# Designing a minibinder against a BON domain protein

Our target is a BON domain-containing protein from Rhizobiaceae, or possibly one domain of it. The site centres on a helix whose alanines lie among acidic residues, with neighbouring loops and a strand.

Here is the target: MVFKEGTFHGEVPEHFDGPHPALLETAVADALAAAGTIDPSDVAVTCEKGTVFLTGRVGSPEEIERAIAIAASVAGVKAVESKLSAG

And here is our starting design, a helical minibinder of 94 residues: SLSDREVRELLEEYEEFARESADEVERMIRRARSREELEAALERIKYVQLNLVYALERIERAESPSRESAYRILRELSTTFVNNVMKIRKRLNQ

Modelled complex:
């Protein structure tokens, strides 16, 4: 087993049909943080059914627009909903 | 297909792995002193999430009542890992 011994040996299923919400959330978080154009320290990312929800705080209204654009660019994201505040 | 007993055993291992992995990632971030060590923490996050998703898919295929618990555990861990990824990347950008 992947965790110890058992049924998982670190193998990837051959037919994964798109990113699980948990994988998508961390991919979006990584993209936001890696872009270098926003400070994502107070941004929370969640995902349900391909919609990414951004909440929390960024440094300016321009950073809100950048965060939405970056999140929308990640493969598997179908929509972005923002409740970010600037300040 | 997994039996009910196999699903319960898998859920127990899944839960233990999730908790231990969250603690390990936090320690890796806290102790990291180099870019390579920070990148290792990012890779550990990816590894942990991938394995938990595949375990969840096995539980879901069995259509067990345990699938709700497994999903909740994964979602709670994902929130923690999002925060960890952001902390790691902030340090990598410095």
């Amino acid at each position: 087993m992947v965790f110890k011994e058992g049924t998982f040996h670190g193998e990837v299923p051959e037919h994964f049909d798109g990113p699980h919400p948990a994988l998508l959330e961390t991919a979006v978080a990584d993209a936001l943080a890696a872009a270098g154009t926003i400070d994502p320290s107070d941004v929370a990312v969640t995902c349900e059914k391909g919609t990414v929800f951004l909440t929390g705080r960024v440094g300016s209204p321009e950073e809100i627009e950048r965060a939405i654009a970056i999140a929308a660019s990640v493969a598997g994201v179908k929509a972005v909903e923002s409740k970010l505040s600037a300040g | 297909s997994l039996s009910d007993r196999e699903v319960r055993e898998l859920l127990e291992e899944y839960e233990e792995f999730a908790r231990e992995s969250a603690d390990e990632v936090e320690r890796m971030i806290r102790r990291a002193r180099s870019r390579e060590e920070l990148e290792a923490a990012l890779e550990r996050i990816k590894y942990v999430q991938l394995n938990l998703v595949y375990a969840l898919e096995r539980i879901e295929r069995a259509e067990s009542p345990s699938r709700e618990s497994a999903y909740r555990i994964l979602r709670e861990l994902s929130t923690t890992f999002v925060n960890n990824v952001m902390k790691i990347r902030k340090r990598l950008n410095q």

Every structure and outcome we discuss is computed, with nothing measured in a laboratory. Each variant is built on the running best, initially the starting design, and its substitutions carry forward only if it takes over that role.

## The target's N-terminal stretch and helix face

We begin with Glu13Gln, Tyr54Gly and Glu57Ile, at positions touching target Met1, Pro13 and Phe16, respectively. This variant is predicted to be a weaker binder than the running best. It has no reliable placement on the target; perhaps glycine loosens the binder's second helix.

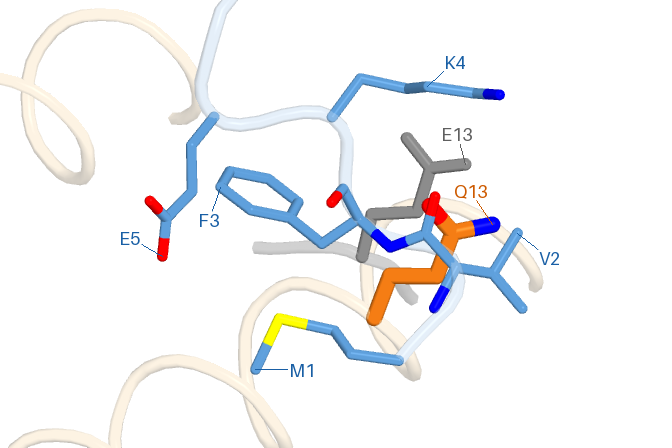
Glu13Gln is shown near target Met1 through Glu5, with the old side chain gray, the new one orange and the target blue. The close-ups each come from a single predicted structure, whose polar contacts are dashed; the text goes by what most predictions agree on, which may be fewer bonds.

Next come Leu50Ala, Leu74Phe and Phe81Asp. Binder Leu74 rests on target His20 and Ala22, while Leu50 grazes target Val12 and Leu23, and Phe81 grazes target Thr26. We expect this variant to fall far short of the running best. No convincing complex emerges, possibly because replacing phenylalanine with a charge disturbs the binder's own packing.

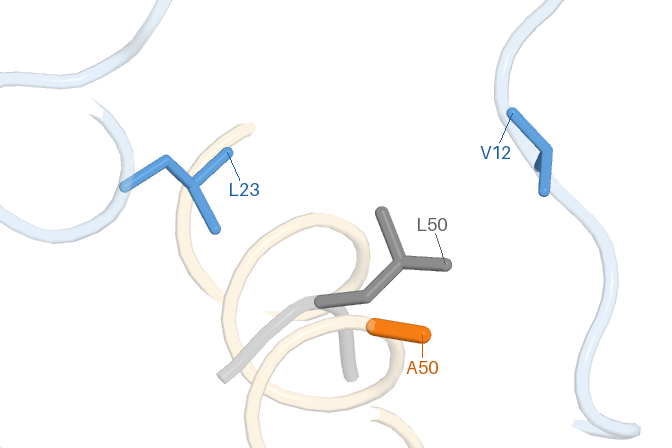
Leu50Ala is laid onto the earlier pose beside target Val12 and Leu23.

Now take Tyr47Ala, Glu57Phe and Leu74Asn. The tyrosine has no lasting partner, the glutamate meets target Phe16, and the leucine meets target His20 and Ala22. In the prediction, these make for an essentially unchanged binder, so we leave them behind. Binder Phe57 covers target Pro13 and Phe16 while Asn74 keeps only a light touch, so gains and losses may cancel.

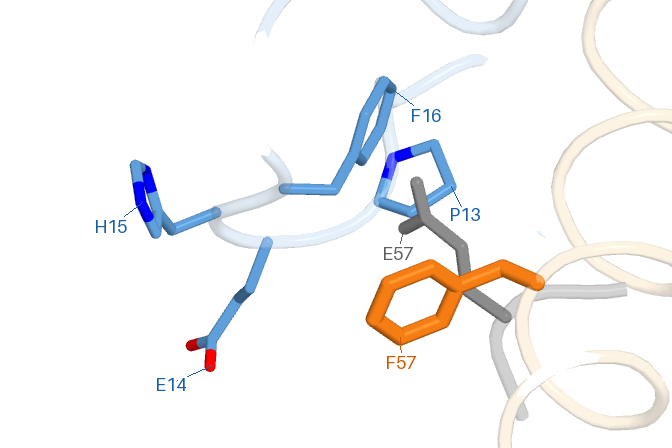
Glu57Phe appears with target Pro13 through Phe16.

Consider Glu16Ser, Ala55Trp and Val82Ile. Binder Glu16 has no steady partner, Ala55 touches target Phe3, and Val82 sits against target Glu25, Thr26 and Ala29. Per the model, the set sharply lowers affinity. The binding geometry is uncertain, though either larger side chain could crowd a close fit.

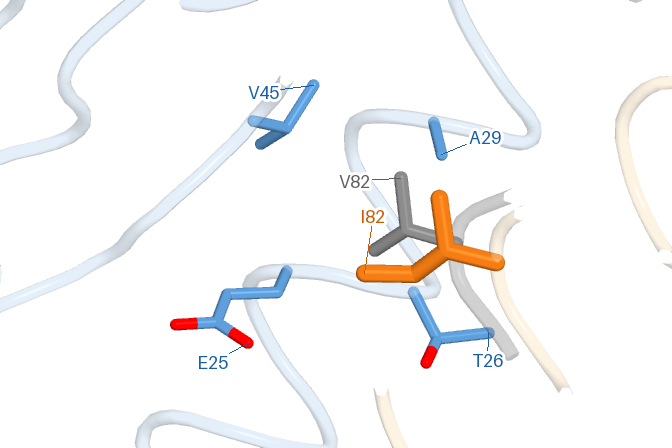
Val82Ile is shown among target Glu25, Thr26, Ala29 and Val45.

Val53Ala changes a contact with target His20 and Leu23, Val85Thr one with target Asp30, and Met86Leu one with target Ala29 and Pro40. Together they leave predicted affinity much lower. We get no dependable arrangement, but losing nonpolar surface on two helices is a plausible cost.

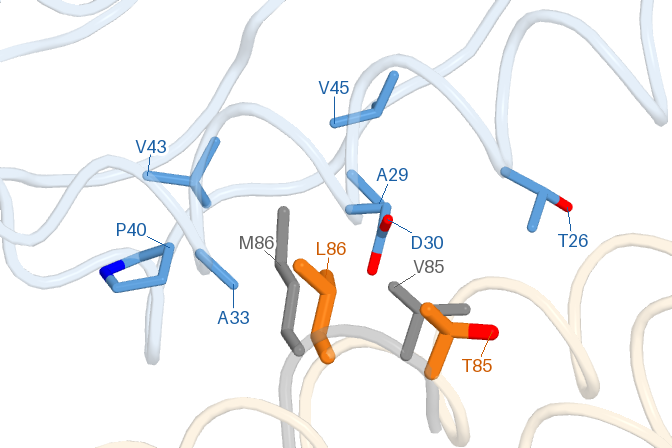
Met86Leu and Val85Thr appear near target Ala29, Asp30, Ala33 and Pro40.

## The acidic residues and the His20 loop

Arg44Leu, Leu77Ile and Thr79Arg all replace residues without steady target contacts. They are a large predicted gain for binding, and give us a new running best. The binder shifts, and its Arg79 lies along target Glu25 and Thr46, forming salt bridges to target Glu25 and Glu48. A long, positive side chain plausibly reaches acids that threonine cannot, although we can't separate its effect from its companions'.

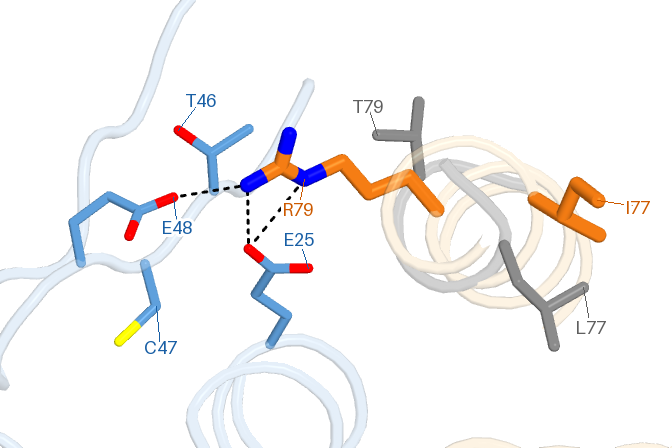
Thr79Arg and Leu77Ile are shown with target Glu25, Thr46, Cys47 and Glu48.

On that background come Tyr14Thr, Tyr47Met and Arg89Trp. Binder Tyr14 brushes target Gly6 and Thr7, Tyr47 now meets target Phe3, and Arg89 pairs with target Asp30 while covering target Ala33 and Ala34. The variant is modelled as a much weaker binder. Without a trustworthy structure, contacts cannot tell us why.

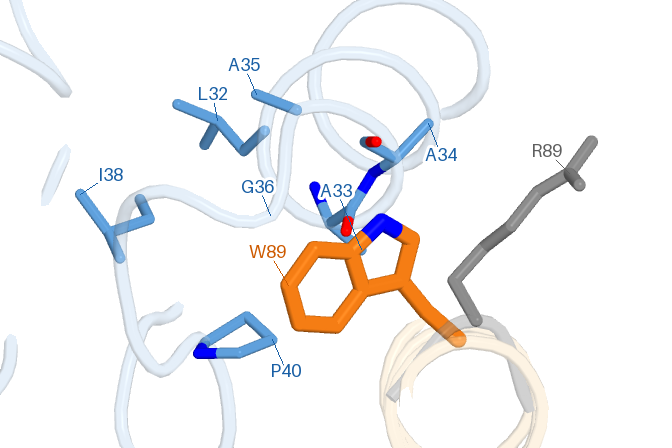
Arg89Trp is overlaid on the earlier pose near target Ala33, Ala34 and Pro40.

Now we have Tyr54Phe, Glu60Asp and Tyr71Asp. The tyrosines skim target Phe8 and His20, respectively, and the glutamate hydrogen-bonds to that histidine. The variant is expected to trail the running best by a wide margin. Binder Phe54 finds target Pro13, but neither aspartate holds a contact; Asp60 may be too short to reach.

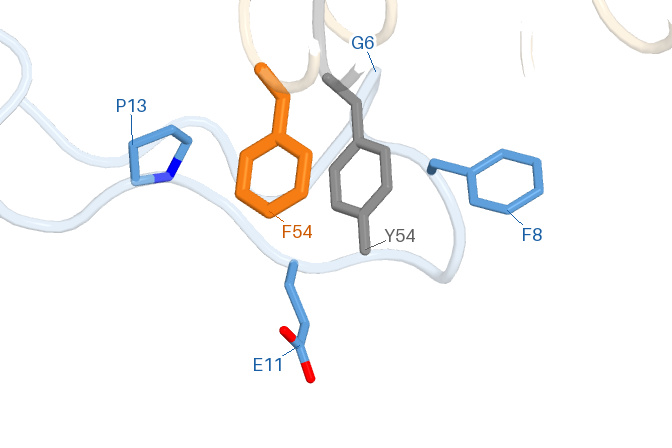
Tyr54Phe appears with target Gly6, Phe8, Glu11 and Pro13.

Take Glu57Arg, Met86Leu and Arg89Lys. Here binder Glu57 grazes target His20, Met86 covers target Ala29 and Ala33, and Arg89 engages target Asp30, Ala33 and Ala34. Computationally, these make for a far worse binder. Its Lys89 keeps the salt bridge but misses target Ala34, and its Leu50 leaves target Leu23. Lost packing may outweigh the closer contact of binder Arg57 with target His20.

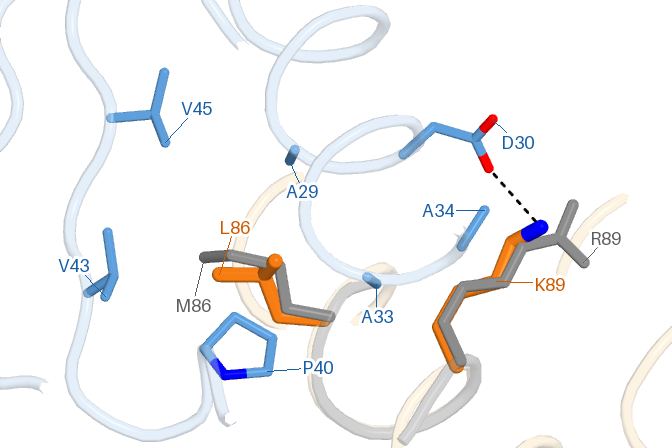
Met86Leu and Arg89Lys are shown near target Ala29, Asp30, Ala33, Ala34 and Pro40.

Then come Glu12Arg, Asn84Asp and Arg89Trp. Of the old residues, only the arginine steadily touches the target, at Asp30, Ala33 and Ala34. Per the model, the set boosts affinity, and all three join the running best. Binder Trp89 hydrogen-bonds to the aspartate and covers both alanines, which plausibly suits a broad ring bearing an NH group. Still, the same substitution appeared in a losing variant, and its companions here could contribute without direct contact.

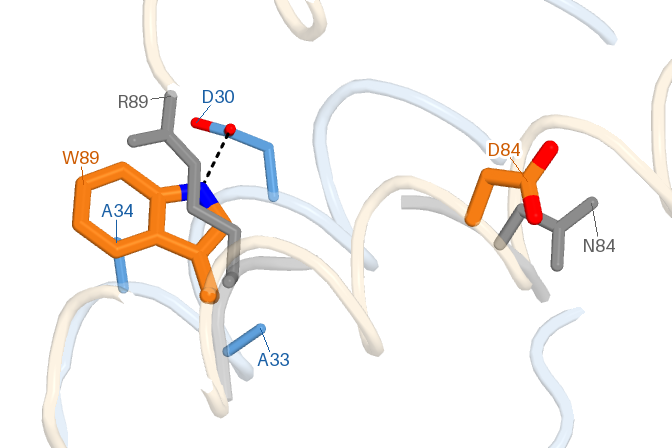
Arg89Trp and Asn84Asp appear with target Asp30, Ala33 and Ala34.

## The two ends of the target helix

Among Ala18Gly, Leu50Asn and Tyr54Ala, only the leucine starts with a steady partner, target Leu23. These substitutions leave computed affinity lower. The binder moves, its Asn50 meets target Val12, and its Val53 loses target His20 and Leu23. A polar amide may be a poor neighbour for the target's leucine.

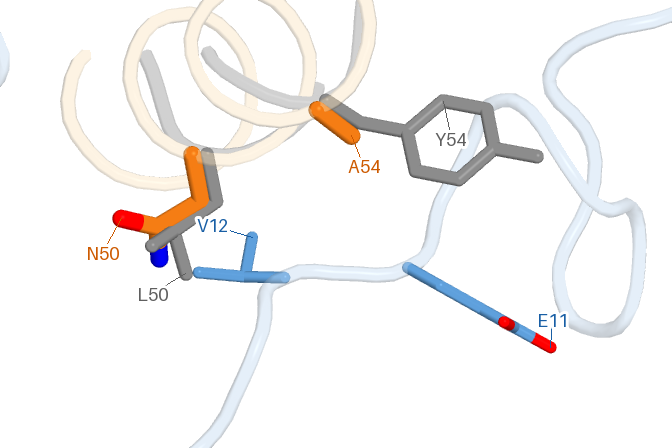
Leu50Asn and Tyr54Ala appear near target Glu11 and Val12, with the old binder laid onto the new pose.

Next are Val82Trp, Trp89Val and Asn93Glu. Binder Val82 touches target Thr26, Trp89 engages target Asp30, Ala33 and Ala34, and Asn93 hydrogen-bonds to the target backbone at Ala33. This is a heavy predicted loss for binding. No credible pose results; excess bulk at one position and lost hydrogen-bond donors at the others could each contribute.

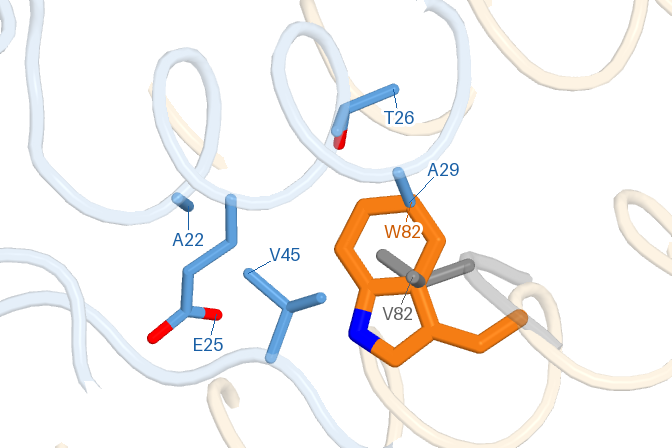
Val82Trp is laid onto the earlier pose near target Glu25, Thr26 and Ala29.

Consider Leu56Met, Arg79His and Trp89Arg. The leucine touches target His20, the arginine target Glu25 and Thr46, and the tryptophan target Asp30 and the alanine pair. The variant is a weaker predicted binder. Its Met56 keeps the histidine contact and Arg89 pairs with target Asp30, but His79 offers target Glu25 only a hydrogen bond. Shorter and mostly neutral, histidine probably cannot replace that salt bridge.

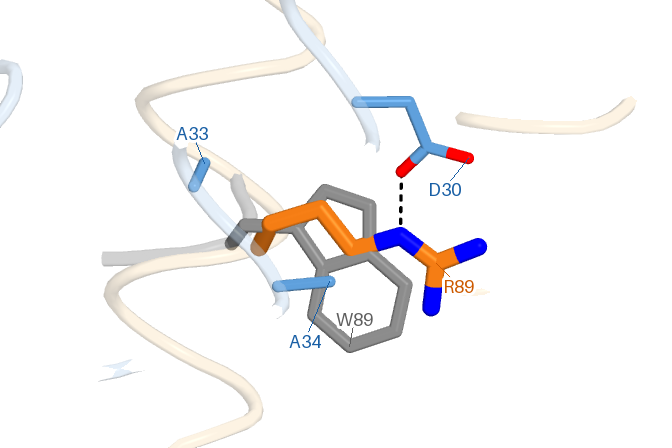
Trp89Arg is shown with target Asp30, Ala33 and Ala34, the old binder overlaid on the new pose.

Now Arg79His and Trp89Arg alter those same contacts alongside Val53Ala, whose valine touches target His20 and Leu23. We expect binding well below that of the running best. Binder His79 again lacks the salt bridge, and Ala53 reaches only target His20, so lost nonpolar contact may add to the cost.

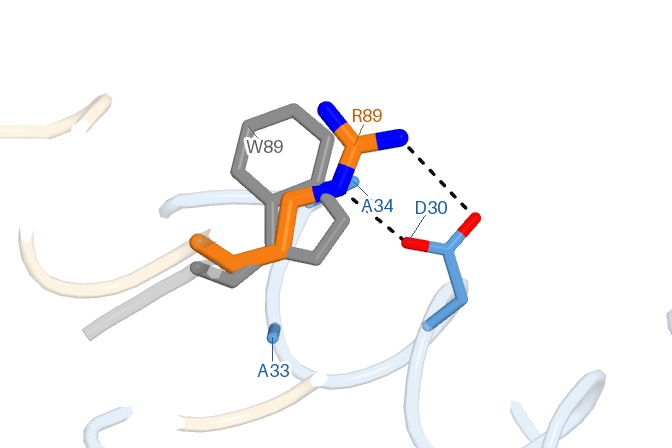
Trp89Arg appears beside target Asp30, Ala33 and Ala34, with the old binder fitted to this variant's pose.

## The periphery and the surface around Glu25 and Thr26

Glu20Arg, Arg61Ala and Thr80Ile change binder residues with no persistent target partner. In the model, they make for a much worse binder. It finds no reliable placement, and the contacts offer no explanation.

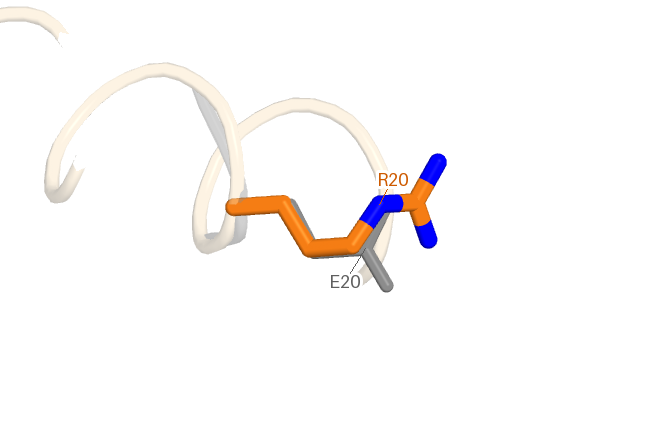
Glu20Arg is laid onto the earlier pose, with no target residue near enough to draw.

Gln49Asp, Glu60Ala and Arg79Lys replace residues that hydrogen-bond to target Thr26, hydrogen-bond to target His20, and pair with target Glu25, respectively. The calculation has them greatly lowering affinity. The complex is unresolved, but alanine cannot keep the hydrogen bond, and an added aspartate may be unwelcome near this acidic surface.

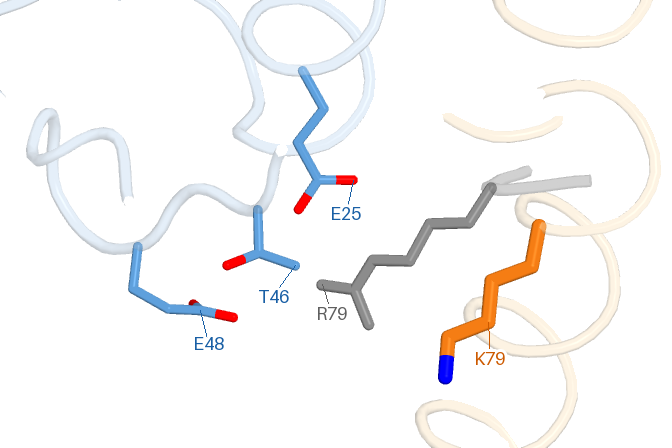
Arg79Lys is overlaid on the earlier pose with target Glu25, Thr46 and Glu48.

Take Glu26Asp, Val53Ala and Arg79His. Binder Glu26 has no steady partner, Val53 meets target His20 and Leu23, and Arg79 meets target Glu25 and Thr46. Modelled affinity ends up far lower. This time Ala53 keeps both partners, while His79 again only hydrogen-bonds to target Glu25. With binder Trp89 retained, suspicion falls on the lost salt bridge and alanine's smaller surface.

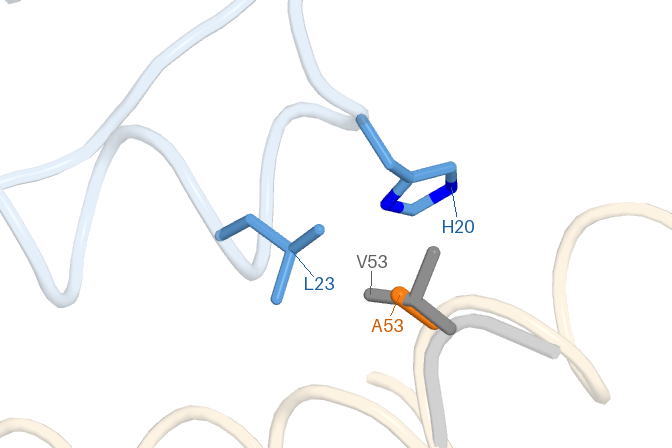
Val53Ala appears with target His20 and Leu23, the old binder laid onto the new pose.

Then we have Gln49Thr, Arg75Val and Arg79His. The glutamine bonds to target Thr26, and both arginines pair with target Glu25; binder Arg75 also holds target Glu48 and the Cys47 backbone. The set is a major computed loss for binding. The binder sits differently, with none of the new residues in steady contact, suggesting that it has lost an electrostatic anchor.

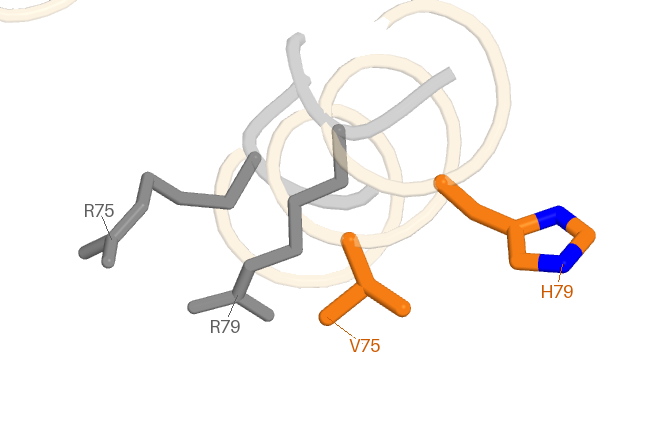
Arg75Val and Arg79His are shown with the old binder on the new pose and no target residue close enough to draw.

Gln49Ala, Leu50Phe and Glu60Leu replace the partners of target Thr26, Leu23 and His20, respectively. This variant is predicted to bind far more weakly than the running best. We have no dependable structure, but two hydrogen-bonding side chains are gone, and phenylalanine may crowd the target's leucine.

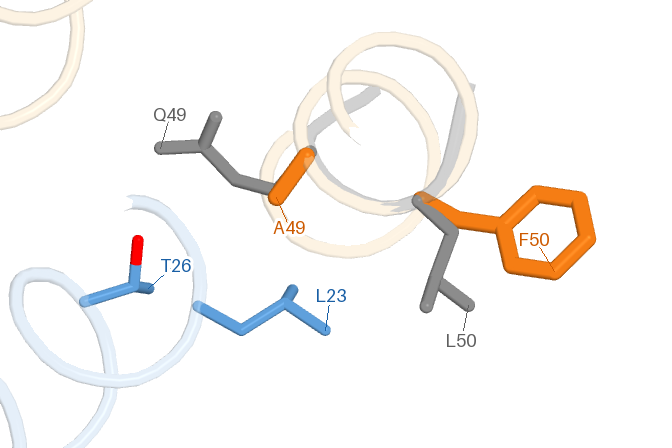
Leu50Phe and Gln49Ala are laid onto the earlier pose near target Leu23 and Thr26.

## The whole interface

The overall best carries Glu12Arg, Arg44Leu, Leu77Ile, Thr79Arg, Asn84Asp and Arg89Trp. It is predicted to bind far better than the start, through a confidently modelled interface.

Here is its sequence: SLSDREVRELLREYEEFARESADEVERMIRRARSREELEAALELIKYVQLNLVYALERIERAESPSRESAYRILREISRTFVNDVMKIWKRLNQ

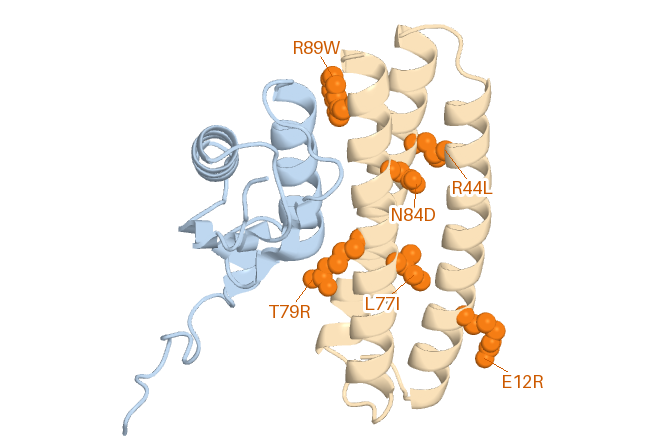
The final complex shows the target in pale blue and the binder in pale orange, with side chains that differ from the start as orange spheres.

So what does this target want? Because substitutions always come in groups, our reading of each position is an inference. On the binder's third helix, the predictions favor arginines at 75 and 79, long and positive enough to engage the patch formed by target Glu25 and Glu48. They favor nonpolar Val82, Val85 and Met86 along the target helix, then Trp89 to bond with target Asp30 and cover the neighbouring alanines. Binder Lys90 and Asn93 add hydrogen bonds to target Ser41 and the Ala33 backbone.

On the second helix, they favor aliphatic Leu50, Val53 and Leu56 around target His20 and Leu23, flanked by binder Gln49 and Glu60 as hydrogen-bond partners for target Thr26 and His20. They argue against histidine at binder position 79, extra bulk at 82, alanine at 53, and shorter or nonpolar side chains at 49 and 60.